The target was a LAGLIDADG homing endonuclease domain-containing protein from Bacillaceae, possibly one domain of it, and the binder was a nanobody.

Target sequence: MFDFLSDFLSSLVGVSTGGLDTKKIDYNIELLKQQGWFKKIYEDEKYHRLFITNRKVRAYLQSRTRVKKIIRSKVAQRKLLILIDQQLKSFKIP

Starting nanobody: EVQLVESGGGLVQPGGSLTLSCAASGFSVSDRTMAWYRQAPGKKRELVAGIYSGGYLLYMDSVKGRFTISRDNAKNSVYLQMNSLRAEDTAVYYCAVRAVDEIGGELRLVPLWGQGTLVTVSS

Co-folded model of the target and the binder:
């Protein structure tokens, strides 16, 4: 299987493209899901697809160091929430 | 403290123009998706226009071509330029953002509304 095709084929075989390592990202997401505030966001249908398909959010969560900061620091948590809002293409405001 | 303050509403004749302003504090408008909503008497609040953090714009069909949403990062403000106003545009106009708030020691995204500014289009 050649990696000359689009990101779609890379995601099918789990090969990183453009610096995105899907296995590392998904592991980091599982670490974050141990945090109640993050699990609520992850399981919310409004936000869930960002963690699955959004390149900027996934690239942001590839760093183990950043994820560790997010777990222990409200400053880092706020930055993640702002990124999530920036990537959300919905104006639904309850 | 995150706040939104609307201004610029008033009485205007049909065909006239108004500029609404939304001054934000406690966050940068350049980092956020911002929107204008309106609520006419006896009607539900409805989205009028939005501006994404990346600059992408959205308008409801009935205002497209007449209203323009914009932002000024230096003044940390969002604007709604309203042209060719009609009686049907009469409403209280609200600025809105999803804000990061702390509730029970836990951060979350919540909606934040301004107090509104009244626009009346009447001859």
């Amino acid at each position: 299987m050649f990696d000359f095709l689009s990101d779609f084929l890379s995601s099918l075989v789990g090969v990183s493209t453009g610096g995105l390592d899907t296995k590392k990202i998904d592991y980091n997401i599982e670490l974050l899901k141990q945090q109640g505030w993050f699990k609520k966001i992850y399981e919310d249908e409004k936000y869930h697809r960002l963690f699955i398909t959004n390149r900027k959010v996934r690239a942001y969560l590839q760093s183990r160091t950043r994820v560790k900061k997010i777990i222990r620091s409200k400053v880092a948590q706020r930055k993640l929430l702002i990124l999530i809002d920036q990537q959300l293409k919905s104006f639904k405001i309850p | 403290e995150v706040q939104l303050v609307e201004s610029g509403g008033g009485l205007v004749q049909p065909g006239g123009s108004l500029t609404l302003s939304c001054a934000a504090s406690g966050f940068s408008v350049s980092d956020r998706t911002m929107a204008w909503y309106r609520q006419a008497p006896g009607k539900k609040r409805e989205l009028v226009a939005g501006i994404y953090s990346g600059g992408y714009l959205l308008y409801m069909d009935s205002v497209k071509g007449r209203f323009t949403i914009s932002r000024d990062n230096a003044k940390n403000s969002v604007y709604l330029q309203m042209n060719s106003l009609r009686a049907e545009d009469t409403a209280v106009y609200y600025c809105a953002v999803r804000a990061v708030d702390e509730i029970g020691g836990e951060l979350r995204l919540v909606p934040l509304w301004g107090q509104g500014t009244l626009v009346t289009v009447s001859s």

The site on the target comprised a helical surface, including W37, K40, Y47 and residues from K74 to Q86, and a loop running from L88 to P94. Numbering is sequential along each chain and follows no antibody scheme. All structures and binding effects described here were computed, and would need confirmation by experiment.

The first mutant carried Y56S in CDR2, where the tyrosine had no steady contact with the target. For binding, the edit was predicted to be beneficial. The serine made no steady contact either, so the interface did not explain the gain. This mutant became the parent, the best design so far and the basis for further edits.

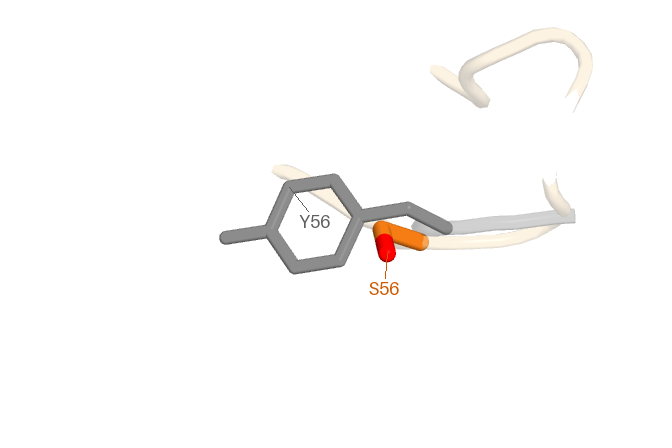
Y56S is shown with the old side chain gray and the new one orange; target residues, blue in other close-ups, are too distant to appear. In every panel, a dashed line is a polar contact in that particular model; a bond that most other predictions lack is treated as absent in the text.

S53P and L58K were made together in CDR2, where S53 had hydrogen-bonded to the backbone of target Q86 and L58 had rested against target F91. With both applied, predicted binding was enhanced. P53 only grazed Q86, while K58 still lay against F91. Proline may have steadied the loop, and the hydrocarbon stem of lysine can stand in for leucine, but neither edit could be credited alone. Both were carried forward.

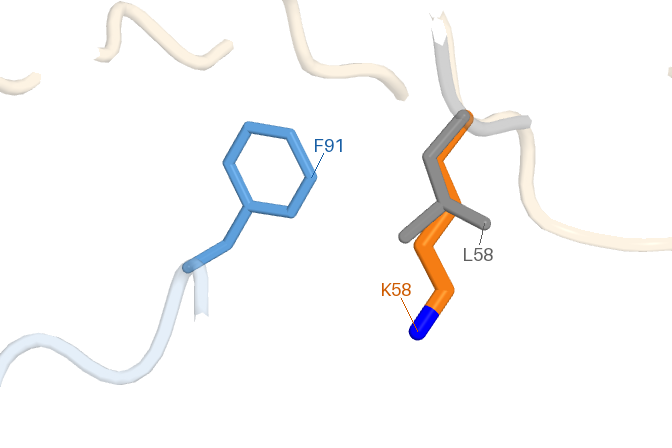
L58K is shown beside target F91.

The next mutant combined K58A, at the lysine touching target F91, with G105P in CDR3, where the glycine backbone hydrogen-bonded to target K74. The modelled complex seemed more loosely bound, and the parent was kept. A58 still reached F91, but P105 lacked the hydrogen bond. Binder E102 switched its salt bridge from K74 to target R78, and binder V100 lost its backbone bond to R78. Proline may have distorted CDR3, although K58A could also have contributed.

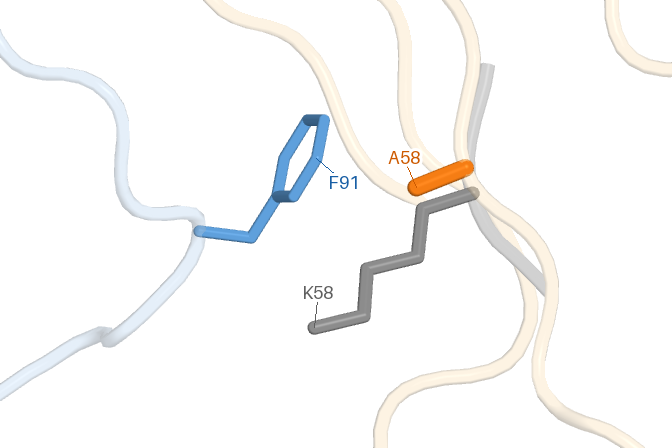
K58A is shown beside target F91.

G50L replaced a CDR2 glycine that scarcely reached target F91. The edit was predicted to be detrimental to binding and was dropped. L50 packed against F91, as did binder Y37 and A96, but binder L47, Y52 and K58 lost contact with it. The added bulk probably displaced the ring from its former seat.

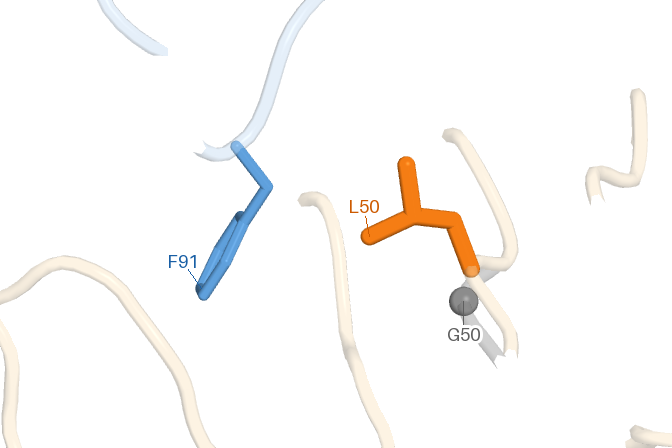
G50L is shown with target F91.

P53K replaced the CDR2 proline that brushed target Q86. With it applied, computed binding was greatly reduced, so the proline stayed. K53 found no steady partner and the nanobody shifted, separating binder R98 from target L88 and binder V100 from target I82. Position 53 thus seemed to matter more for loop shape than for direct contact.

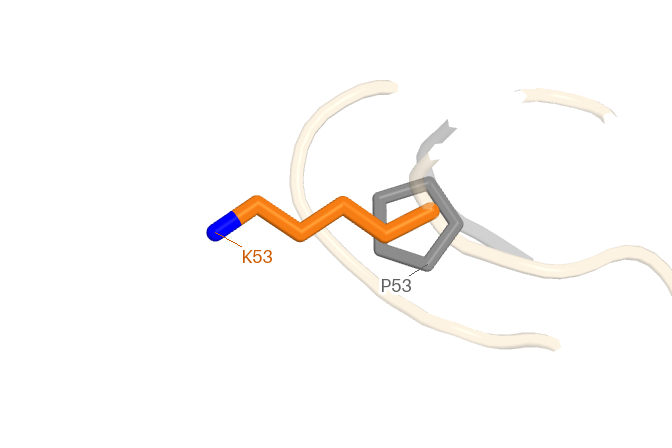
P53K is shown with the old binder laid onto the new pose and no target residue near enough to draw.

T33G removed a CDR1 side chain that lay against target F91. The modelled complex seemed far more loosely bound, and the edit was rejected. Glycine hardly touched F91, and binder R98 lost contact with target L88. The threonine probably supported the aromatic ring, and glycine may also have loosened the backbone.

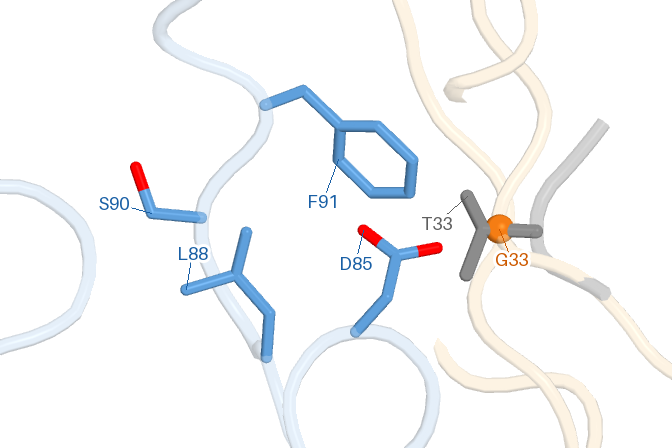
T33G is shown with target D85, L88, S90 and F91.

R32F replaced the CDR1 arginine that formed a salt bridge with target D85. For binding, the edit was predicted to be strongly detrimental, and it was not kept. The mutant could not be placed reliably on the target, so its contacts were unknown. Loss of the charge pair was a plausible cause.

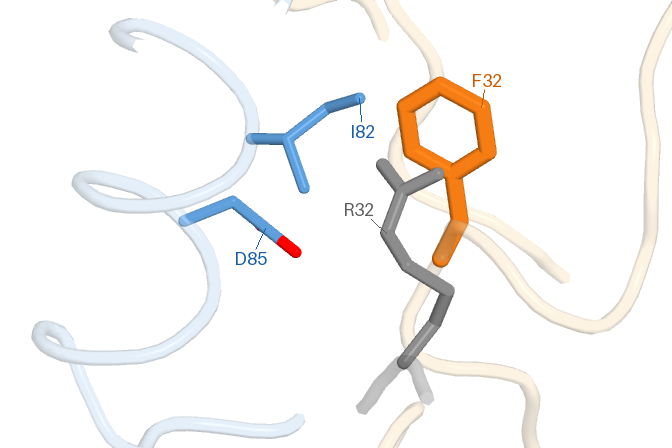
R32F is shown with target I82 and D85.

Y52S shortened a CDR2 residue that leaned on target K89 and F91. With it applied, predicted binding was enhanced, and this mutant became the parent. S52 kept only the F91 contact. Binder A35 and A96 now met target I93, and framework Y37 moved its hydrogen bond from the backbone of F91 to that of I93. Binder R98 gave up a bond to the backbone of target S90, and binder V100 left target I82. The smaller side chain may have let the target loop settle more favorably.

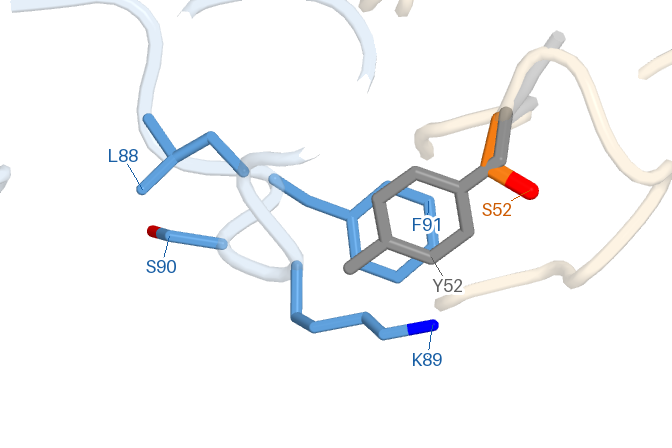
Y52S is shown with target L88, K89, S90 and F91.

E102N removed the charge from a CDR3 residue that lay against target K74 and formed a salt bridge with it. The modelled complex seemed more loosely bound, so the glutamate stayed. N102 had no lasting contact, probably because a shorter, neutral amide could not hold the lysine.

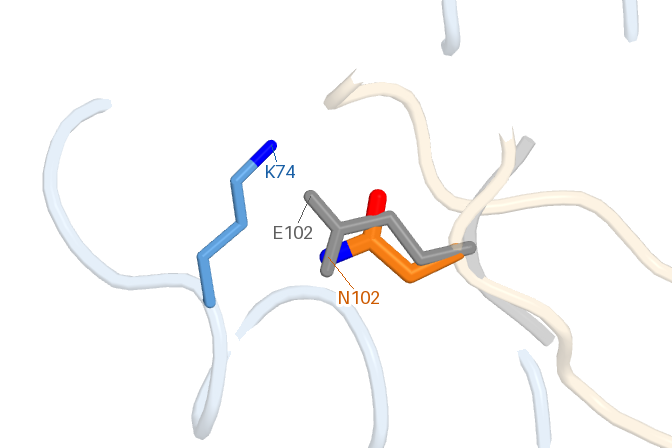
E102N is shown beside target K74.

T33A and G105Q together altered the threonine against target F91 and the glycine bonded to target K74. The pair was predicted to be strongly detrimental to binding and was discarded. No dependable arrangement of the complex emerged. Trimming T33 may have hurt as it did in T33G, but the effects of the two edits could not be separated.

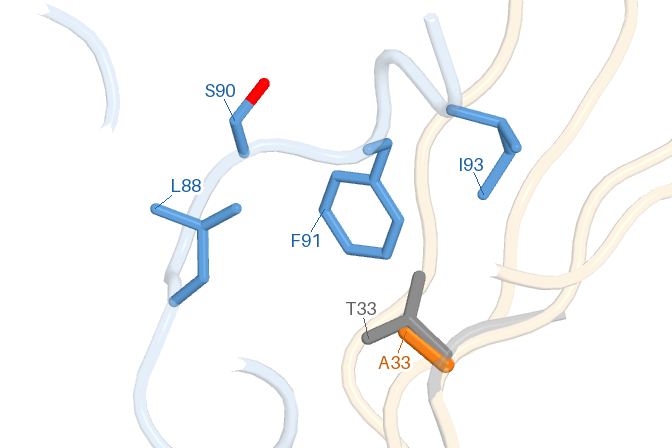
T33A is shown on the earlier design's pose, with target L88, S90, F91 and I93.

L109F enlarged a CDR3 leucine nestled against target Y47, L81 and D85. With it applied, computed binding was greatly reduced, and the leucine was retained. F109 touched the same residues, but packing changed elsewhere: binder A35 and R98 left target I93, and R98 replaced framework W113 against target P94. The rigid ring probably fitted only at the expense of the wider interface.

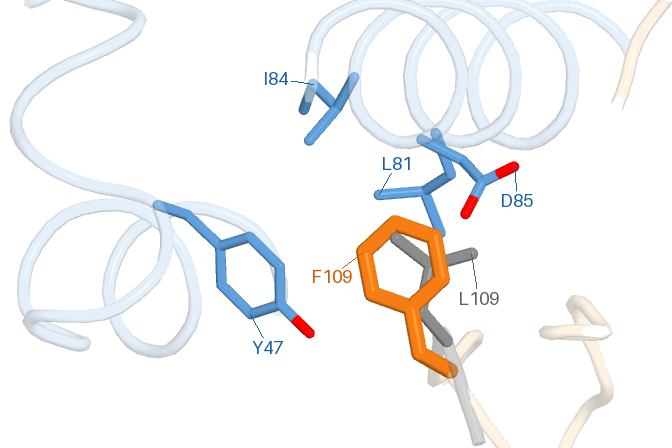
L109F is shown with target Y47, L81, I84 and D85.

T33F in CDR1 and A96V in CDR3 enlarged residues that touched target F91 and I93, respectively. The modelled complex seemed far more loosely bound, and neither edit was kept. Both new residues held those partners, and F33 also reached target K89. However, binder A35 lost I93, and binder Y37 and R98 regained the hydrogen bonds they had made before Y52S. Bulk at either position may have pushed the target loop back.

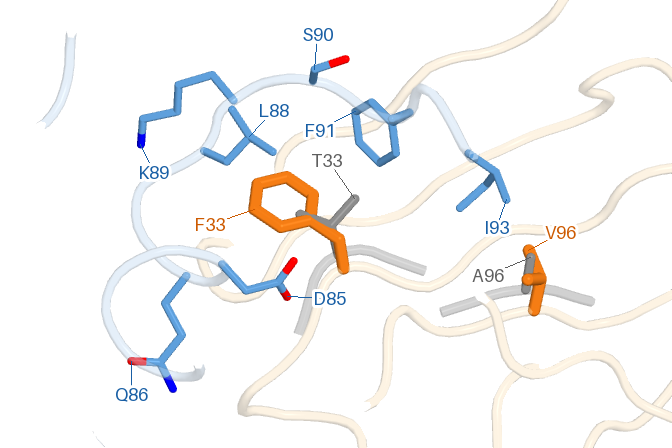
T33F and A96V are shown with target residues including K89, F91 and I93.

E106W replaced a CDR3 glutamate that rested on target W37 and paired with target K40. For binding, the edit was predicted to be strongly detrimental, and it was rejected. W106 lay across target G36, W37 and K40 but could form no salt bridge. Binder G105 also lost its bond to target K74, and binder L109 left target L81. The broader surface apparently did not repay the lost charge and disturbed loop.

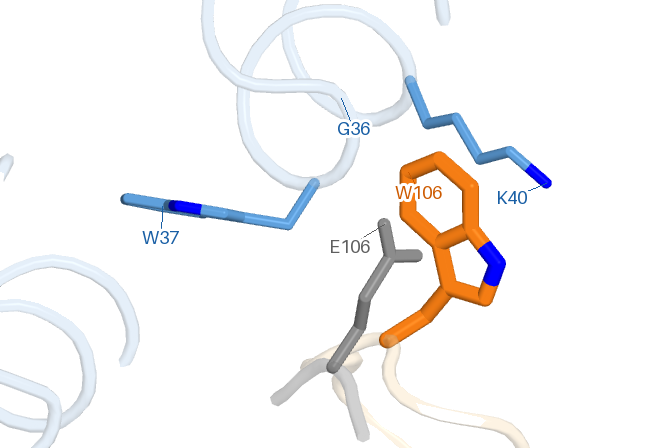
E106W is shown with target G36, W37 and K40.

R98Q changed a CDR3 arginine that packed against target D85, L88 and I93, formed a salt bridge with D85 and hydrogen-bonded to the backbone of target K92. With it applied, predicted binding was greatly reduced, and the parent stood. The mutant had no reliable placement. Glutamine presumably lacked the reach and charge to link the target's helix and loop.

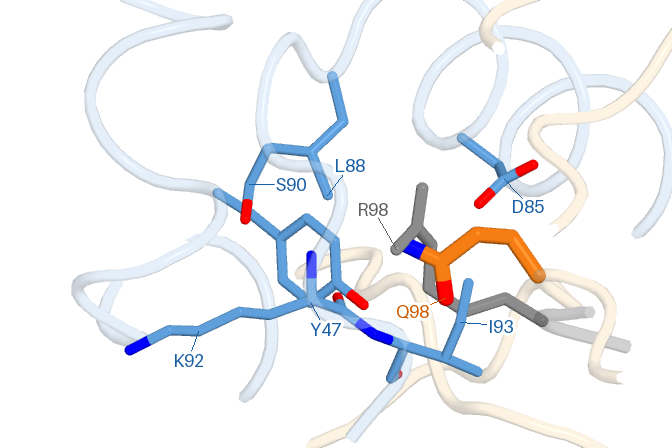
R98Q is shown on the earlier design's pose, with target residues including D85, L88, K92 and I93.

R98Y changed the same arginine alongside V100R, at a CDR3 valine that touched target R78 and L81 and bonded to R78 through its backbone. The complex was predicted to be far more loosely bound, and both edits were dropped. Its geometry was too uncertain to assign contacts. Losing R98 may have sufficed, given R98Q, although a new positive charge near R78 could also have hurt.

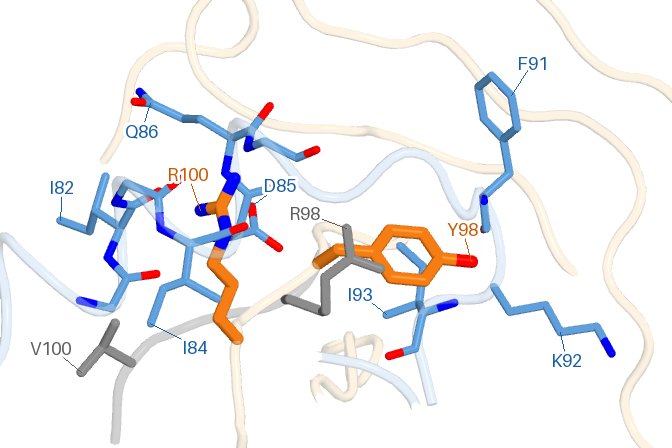
R98Y and V100R are shown on the earlier design's pose, with target residues including L81, D85 and I93.

R32F was tried again, now in the parent containing S52, where R32 still paired with target D85. The edit was predicted to be strongly detrimental to binding and was not kept. F32 lay against target I82, D85 and Q86, but the salt bridge was gone. Binder D31 lost its backbone bond to Q86, and binder A35 and R98 left target I93. Aromatic packing seemed a poor substitute for charge here.

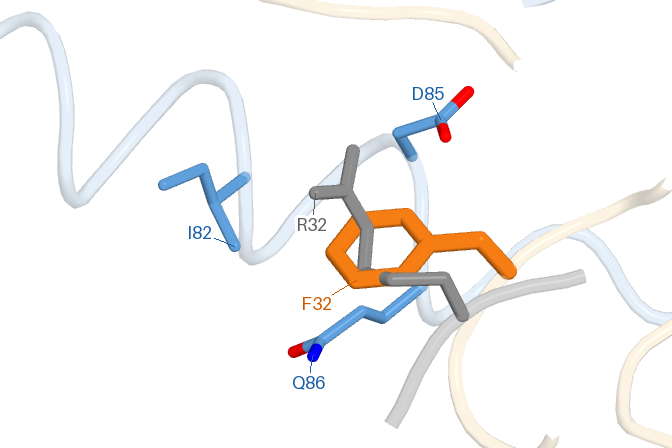
R32F is shown with target I82, D85 and Q86.

The best design overall carried Y52S, S53P, Y56S and L58K. It was predicted to bind far better than the starting nanobody, and its interface was modelled with confidence.

Final nanobody: EVQLVESGGGLVQPGGSLTLSCAASGFSVSDRTMAWYRQAPGKKRELVAGISPGGSLKYMDSVKGRFTISRDNAKNSVYLQMNSLRAEDTAVYYCAVRAVDEIGGELRLVPLWGQGTLVTVSS

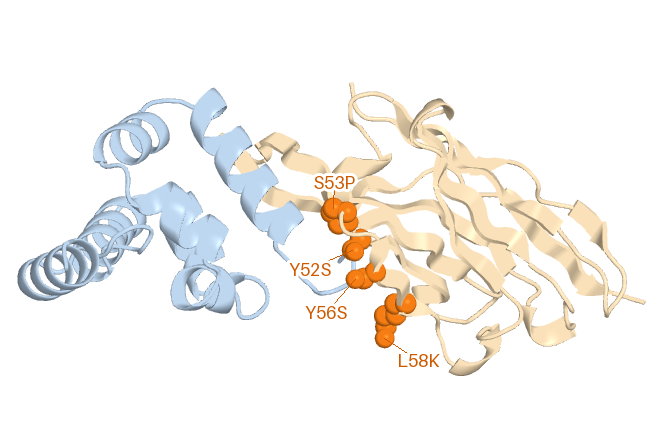
The final complex is shown with the target pale blue, the binder pale orange and the side chains that differ from the start as orange spheres.

On the target's helices, the predictions favored complementary charge: binder arginines at 32 and 98 for target D85, and glutamates at 102 and 106 for target K74 and K40. The best design also kept aliphatic V100 and L109 against target L81, and G105 for its backbone bond to K74. Around F91 and I93 of the target loop, the predictions favored compact binder residues, namely T33, G50, S52 and possibly A96, with proline at 53 nearby. The edits to avoid were those that removed a salt bridge, stripped the side chain from position 33, crowded F91 or put an aromatic ring at 109, even when the new residue touched more of the target.